# A minibinder interface with ribosomal protein eL31

The starting design is a 93-residue minibinder that lays a β-sheet against a mostly helical patch of large ribosomal subunit protein eL31 from Methanosarcinales. All structures are modeled, and every binding outcome is a prediction drawn from them, not a measurement.

Target sequence: MVEAGEEHVYIIPLRGVKFVPRWLRSKRAVKEVFKFLEQHTKTDKTQIRLDTAISEKIWERGSQKPPSKIRIRTMKFEDGMLEAELASE

Starting design: GEYVNYKGYEIFLYEEDGKIKAFLELEENYIYVSLDGDNVLVAFVDNDTSEYEEYTFAIGDYRNVEYSSEISDLDIELAIAMVEEAMEYRRRQ

Backbone model:
């Protein structure tokens, strides 16, 4: 489904992080974003580039209070790279 | 918080939000325990999908909970050990 230059928007649930110690939650949330994208875009982690706004959103209230979900827009290019940015809507 | 070793598994025991908790990360999932007075919450969380199953029960029933058939016997053994370690940790606090 994801093709080079094609844009997709995902809403990635992060609520599972409530079951890790609080100080690890934002770190785990970033890991979960990568895992979700690997699975849903069939792109290896080494070819996924997260815009810094994504990490900034997850960490904006510190290590302990990531959002329960995050909206991300992706674009997969002809070389197989997936770029992901925070979706504003 | 402190780690305790159970058969090679490193269970992390801690206090959060006034409740004693246990956390164990495995290769495929992680297991979470929270003691809330006389009740226990146990959650099994898939590392790859973040899907989870949670179970709440009276603490006296912790060895007799019926879990989904999808939860392995090993994970059930570990959850029981984690509840026991959490209860011991709470007694020491």
């Amino acid at each position: 489904m994801v093709e080079a230059g094609e844009e997709h928007v995902y809403i990635i649930p992060l609520r599972g992080v409530k079951f890790v110690p609080r100080w690890l939650r934002s770190k785990r949330a970033v890991k979960e974003v990568f895992k979700f994208l690997e699975q849903h875009t069939k792109t290896d982690k080494t070819q996924i580039r997260l815009d810094t706004a994504i990490s900034e959103k997850i960490w904006e209230r510190g290590s302990q209070k990531p959002p329960s979900k995050i909206r991300i827009r992706t674009m997969k290019f002809e070389d197989g790279m997936l770029e992901a940015e925070l979706a504003s809507e | 918080g402190e780690y305790v070793n159970y058969k090679g598994y490193e269970i992390f025991l801690y206090e959060e939000d006034g409740k004693i908790k246990a956390f164990l990360e495995l290769e495929e999932n992680y297991i979470y325990v929270s003691l809330d007075g006389d009740n226990v919450l146990v959650a099994f969380v898939d590392n790859d999908t973040s899907e989870y199953e949670e179970y709440t029960f009276a603490i006296g029933d912790y060895r007799n909970v019926e879990y989904s058939s999808e939860i392995s016997d090993l994970d059930i053994e570990l959850a029981i050990a984690m509840v026991e370690e959490a209860m011991e940790y709470r007694r020491r606090q």

Binder residues Y30, Y32, A43, V45 and Y52 gather around target F19, while binder F12, Y14 and F23 cover target P21 and its neighbors. The binder's E16, D17, E25 and D48 form salt bridges with target arginines and lysines.

## The sheet face and its polar rim

Round 1 combines Y32R, N47Y and Y52M, which together are predicted to diminish binding. In the starting design, both tyrosines rest against target F19, and loop residue N47 hydrogen-bonds to target R28. The variant cannot be placed reliably, so lost aromatic packing is only a possible cause.

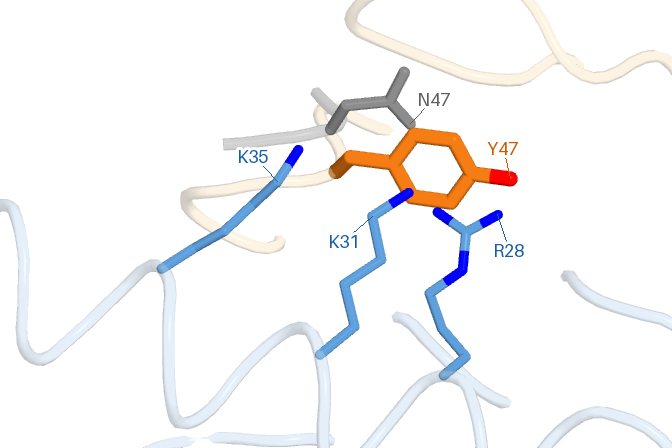
N47Y is laid onto the earlier pose near target R28, K31 and K35, with the old side chain gray, the new one orange and target residues blue. Each close-up shows one of several predicted models, with close polar atoms joined by dashes; the text follows the consensus of the predictions, so the two can differ.

Round 2 introduces D17S, F23D and E25L, a set the calculation disfavors. It removes the acids that pair with target R22, R28 and K31, and puts a charge where binder F23 meets the nonpolar target residues V20 and P21. Any of these could matter, and the new arrangement is uncertain.

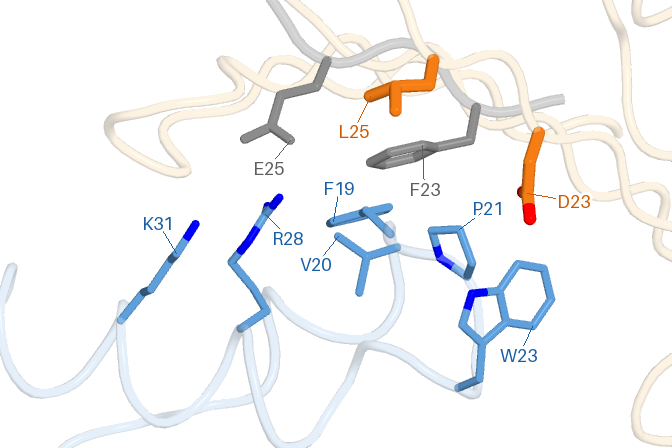
F23D and E25L appear with target F19, V20, P21, W23, R28 and K31.

In round 3, Y30E with N47L gives a predicted loss. On strand 4, binder Y30 hydrogen-bonds to the backbone of target G16 and lies against F19, V20 and R28. Glutamate probably cannot fill that space, and leucine lacks the hydrogen-bonding amide of binder N47, though no dependable pose confirms either explanation.

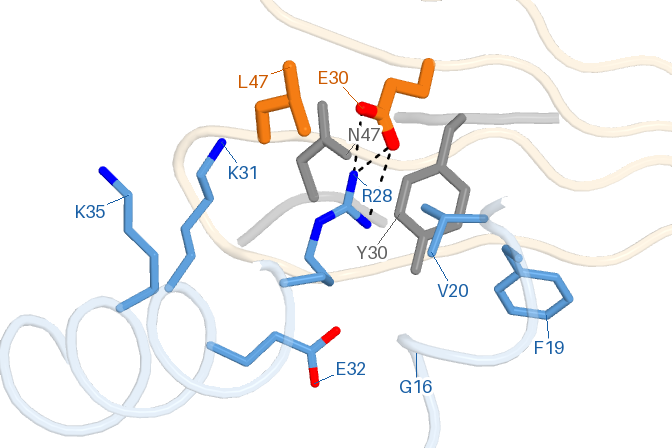
Y30E and N47L appear with target G16, F19, V20, R28, K31, E32 and K35.

Round 4 tests E25Q alone, and by the model the design is less likely to bind. Glutamine keeps the shape of this strand 3 residue but drops the charge that pairs with target R28 and K31. The charge itself therefore seems useful, although the variant's placement is unresolved.

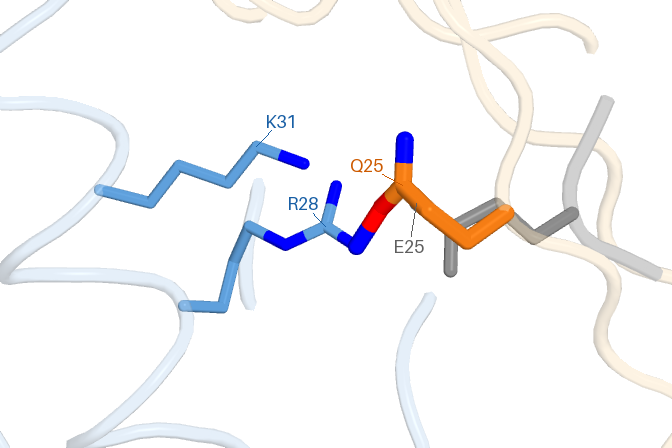
E25Q is shown with target R28 and K31.

Round 5 makes S50Y, leaving predicted binding about the same. The serine, on strand 6, hydrogen-bonds to target E32, but the model cannot say where tyrosine settles. The starting design remains the current lead.

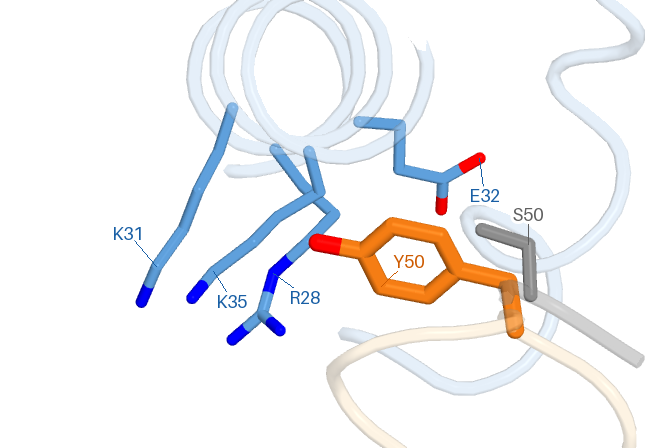
S50Y is shown with target R28, K31, E32 and K35.

## Aromatic contacts and neighboring loops

Round 6 pairs F23Y with T49A and is favored by the calculation. Binder Y23 covers target V20 and P21 as phenylalanine does, while loop position 49 goes from grazing target Q39 to grazing P13. These contacts do not explain the gain or assign it to either change. Both enter the current lead.

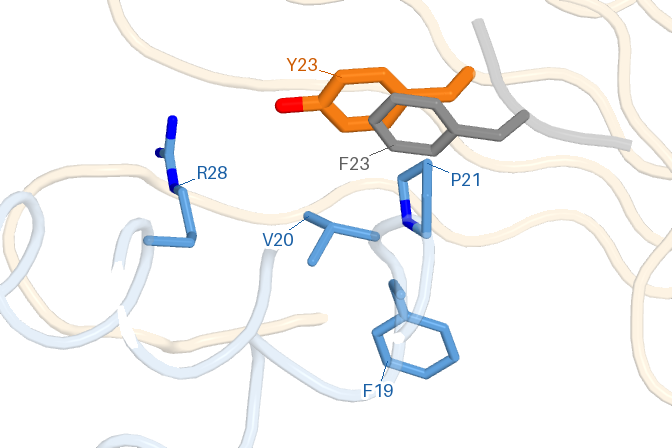
F23Y appears with target F19, V20, P21 and R28.

Round 7 brings F12M, D48T and Y52W, together predicted to boost binding. Binder M12 keeps target P21 and W23 and also reaches L24. Binder D48, by now against target Q39, becomes a threonine that touches target K35 and bonds through its backbone to E32. Binder W52 gives up tyrosine's hydrogen bond to target K18 but adds G16 to its packing against R15, K18 and F19.

Elsewhere, binder Y14 gains target W23, and binder A49 forms a backbone hydrogen bond with target G16. Broader packing may explain the result, though no single change can be credited. All three carry forward.

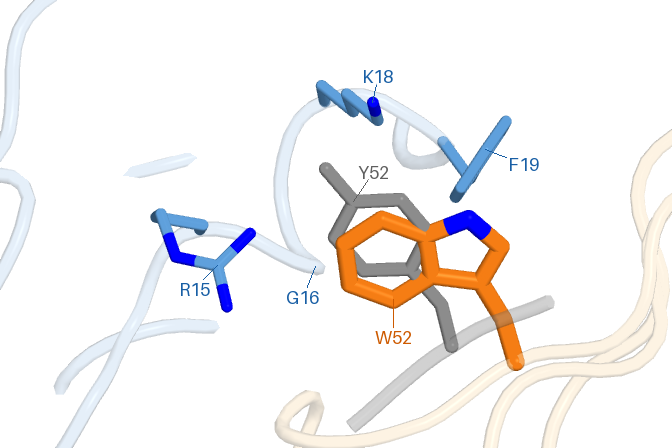
Y52W appears with target R15, G16, K18 and F19.

In round 8, A49D yields a predicted gain. The loop alanine's contacts with target G16 and E32 disappear, and aspartate only skims target P13, F36, Q39 and H40. However, binder Y30 now presses on target E32, binder V45 meets target G16, and binder T48 hydrogen-bonds to target Q39. The benefit may come from this resettling of the neighbors, and D49 is kept.

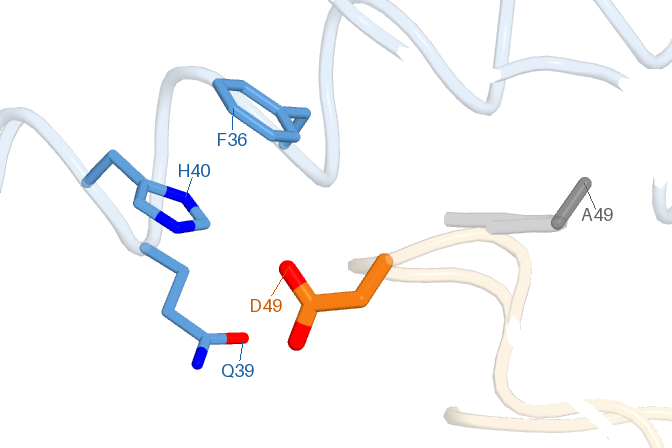
A49D is shown near target F36, Q39 and H40, with the old binder laid onto the new pose.

Round 9 makes G1P, and the model finds the design more likely to bind. The N-terminal glycine has no consistent partner, whereas proline rests against target W23. Proline rings often pack well on aromatic faces, which may outweigh the lost contact between binder T48 and target K35. P1 joins the current lead.

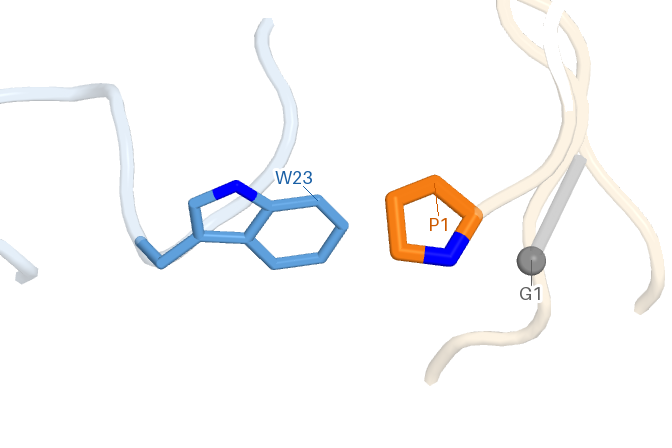
G1P is shown with target W23.

## The strands facing target P13 to W23

Round 10 tries S50G, which is predicted to diminish binding. In the current lead, this serine lies against target P13 and L14 and hydrogen-bonds to the backbone of R15 and G16. Glycine merely brushes target P13, and binder Y30 loses its packing against target E32. The serine hydroxyl plausibly anchors strand 6.

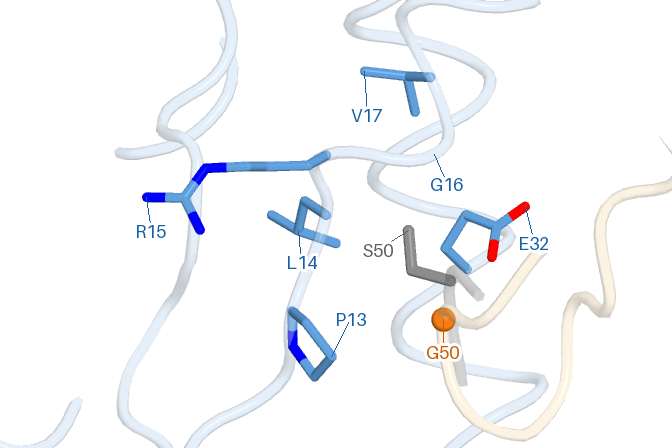
S50G appears with target P13, L14, R15, G16, V17 and E32.

In round 11, E54I produces a large predicted loss. Either side chain on strand 6 touches target F19, so direct packing does not explain it. Binder S50 gains a bond to the backbone of target P13, but binder Y30 loses its bond to target V17 and its packing on E32, and binder V45 leaves target G16. The cost may lie in that wider shift.

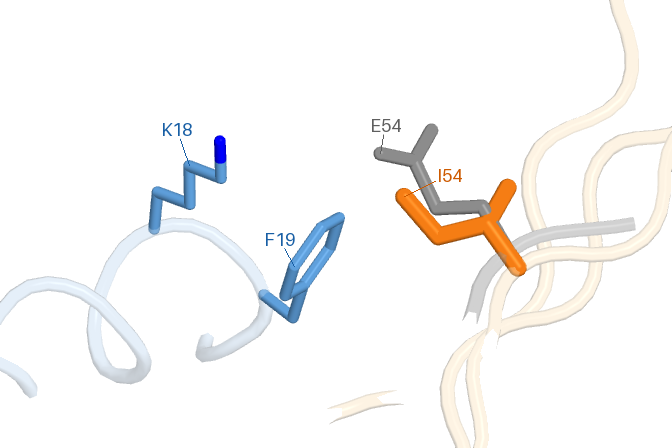
E54I is shown with target K18 and F19.

Round 12 combines Y14W and Y30R, and the calculation strongly disfavors the pair. Binder W14 retains target P21 and W23. Binder R30 forms a salt bridge with target E32, but gives up tyrosine's packing on target G16 and F19 and brings positive charge close to R28. Binder E54 gains a salt bridge to target K18, while binder E25 loses its bridge to target K31 and binder E16 its bond to the backbone of target R22. Repulsion and poorer packing are plausible causes, but the changes are not separated.

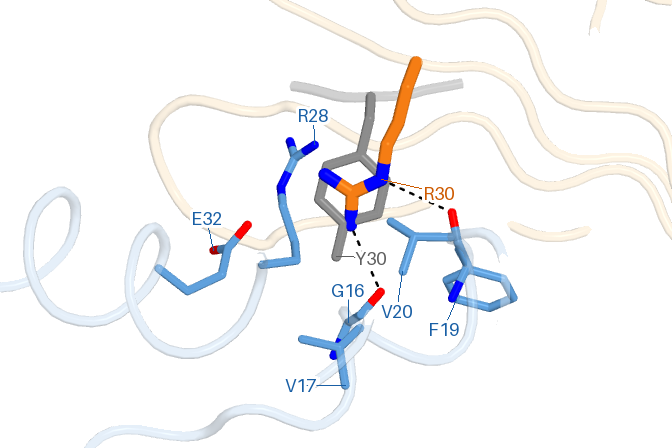
Y30R appears with target G16, V17, F19, V20, R28 and E32.

Round 13 introduces Y14R, making the design far less likely to bind, by the model. The strand 2 tyrosine covers target P21 and W23, rings that probably suit an aromatic partner better than a flexible, charged one. No trustworthy pose emerges for the variant.

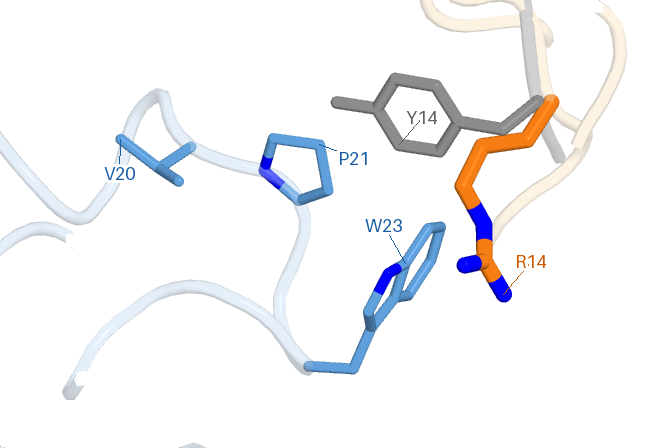
Y14R is laid onto the earlier pose near target V20, P21 and W23.

## Around target F19 and beyond the contact face

Round 14 tests A58P, with a predicted loss. Neither residue holds a lasting contact with the target, and a new hydrogen bond from binder D49 to target H40 does not account for the result. Proline lacks a backbone amide hydrogen and may disturb strand 6.

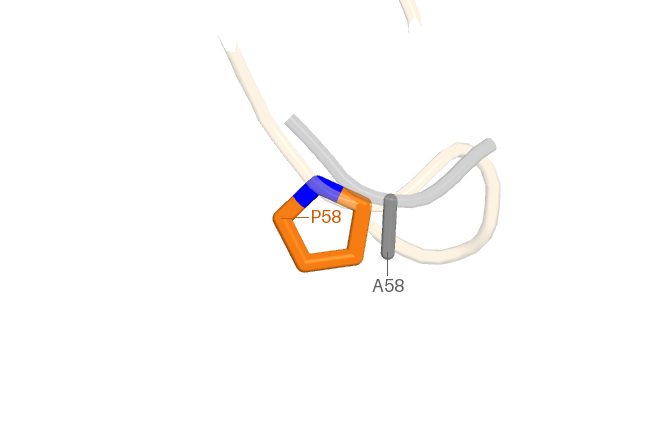
A58P is shown with no target residue close enough to draw.

Round 15 joins L41H to E54Y and is disfavored by the calculation. Binder position 41, on strand 5, loses its faint contact with target F19, while position 54 keeps touching that ring. Binder Y30 stops packing against target E32, as it does with E54I. Glutamate at 54 may suit this basic surface better than either neutral replacement, though histidine could also contribute.

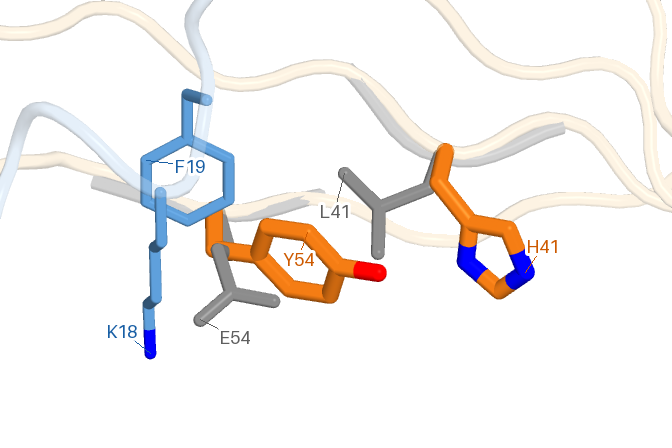
E54Y and L41H appear with target K18 and F19.

Round 16 makes Y30F and E85L, together predicted to diminish binding. Binder F30 still meets target F19, V20 and R28, but lacks the hydroxyl that bonds to target E32 and the backbone of G16 and V17. Binder E27 also loses its backbone bond to target K35, and binder V45 its contact with target G16. Position 85 lies in the binder's helix with no regular target partner, so the missing hydroxyl is the likelier, though unproven, cause.

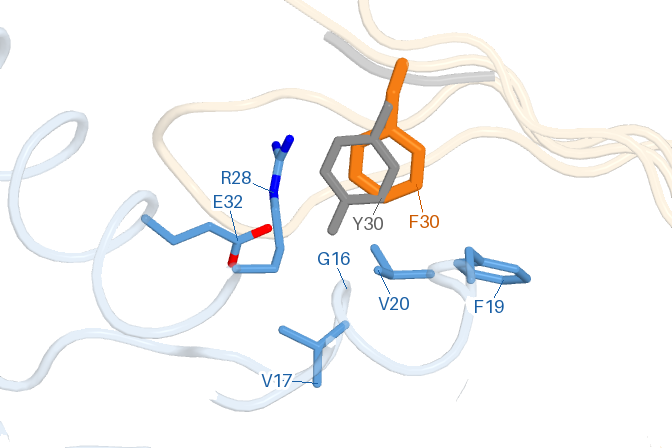
Y30F appears with target G16, V17, F19, V20, R28 and E32.

## The whole interface

The best design is the one from round 9, with a large predicted gain over the start. It carries G1P, F12M, F23Y, D48T, T49D (by way of alanine) and Y52W.

Final design: PEYVNYKGYEIMLYEEDGKIKAYLELEENYIYVSLDGDNVLVAFVDNTDSEWEEYTFAIGDYRNVEYSSEISDLDIELAIAMVEEAMEYRRRQ

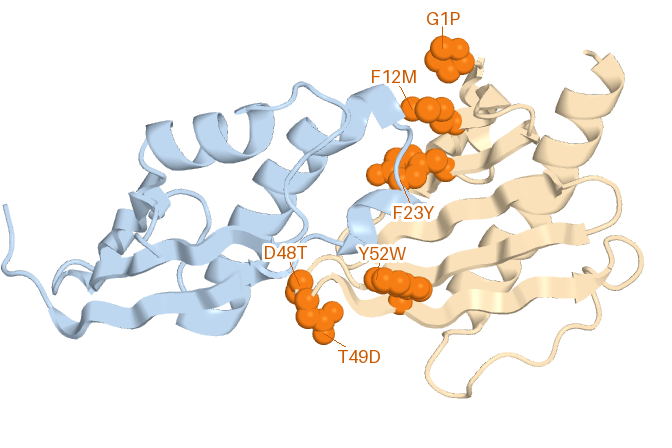
The final complex shows the target in pale blue and the binder in pale orange, with side chains that differ from the start as orange spheres.

The predictions favor a sheet that covers the target's exposed rings with aromatic and nonpolar side chains. Binder Y30, Y32, A43, V45 and W52 surround target F19, and binder P1, M12, Y14 and Y23 spread over target V20, P21 and W23. Hydroxyls at binder Y30 and S50 bond to the target backbone around G16.

At the rim, the predictions favor acids: binder E16 and D17 for target R22, binder E25 for target R28 and K31, and binder E27 for target K35. They also prefer glutamate at binder position 54, and aspartate over alanine at 49. In the binder, they argue against neutralizing E25, removing the hydroxyls at 30 and 50, replacing aromatic residues at the interface with charged ones, and placing proline at position 58.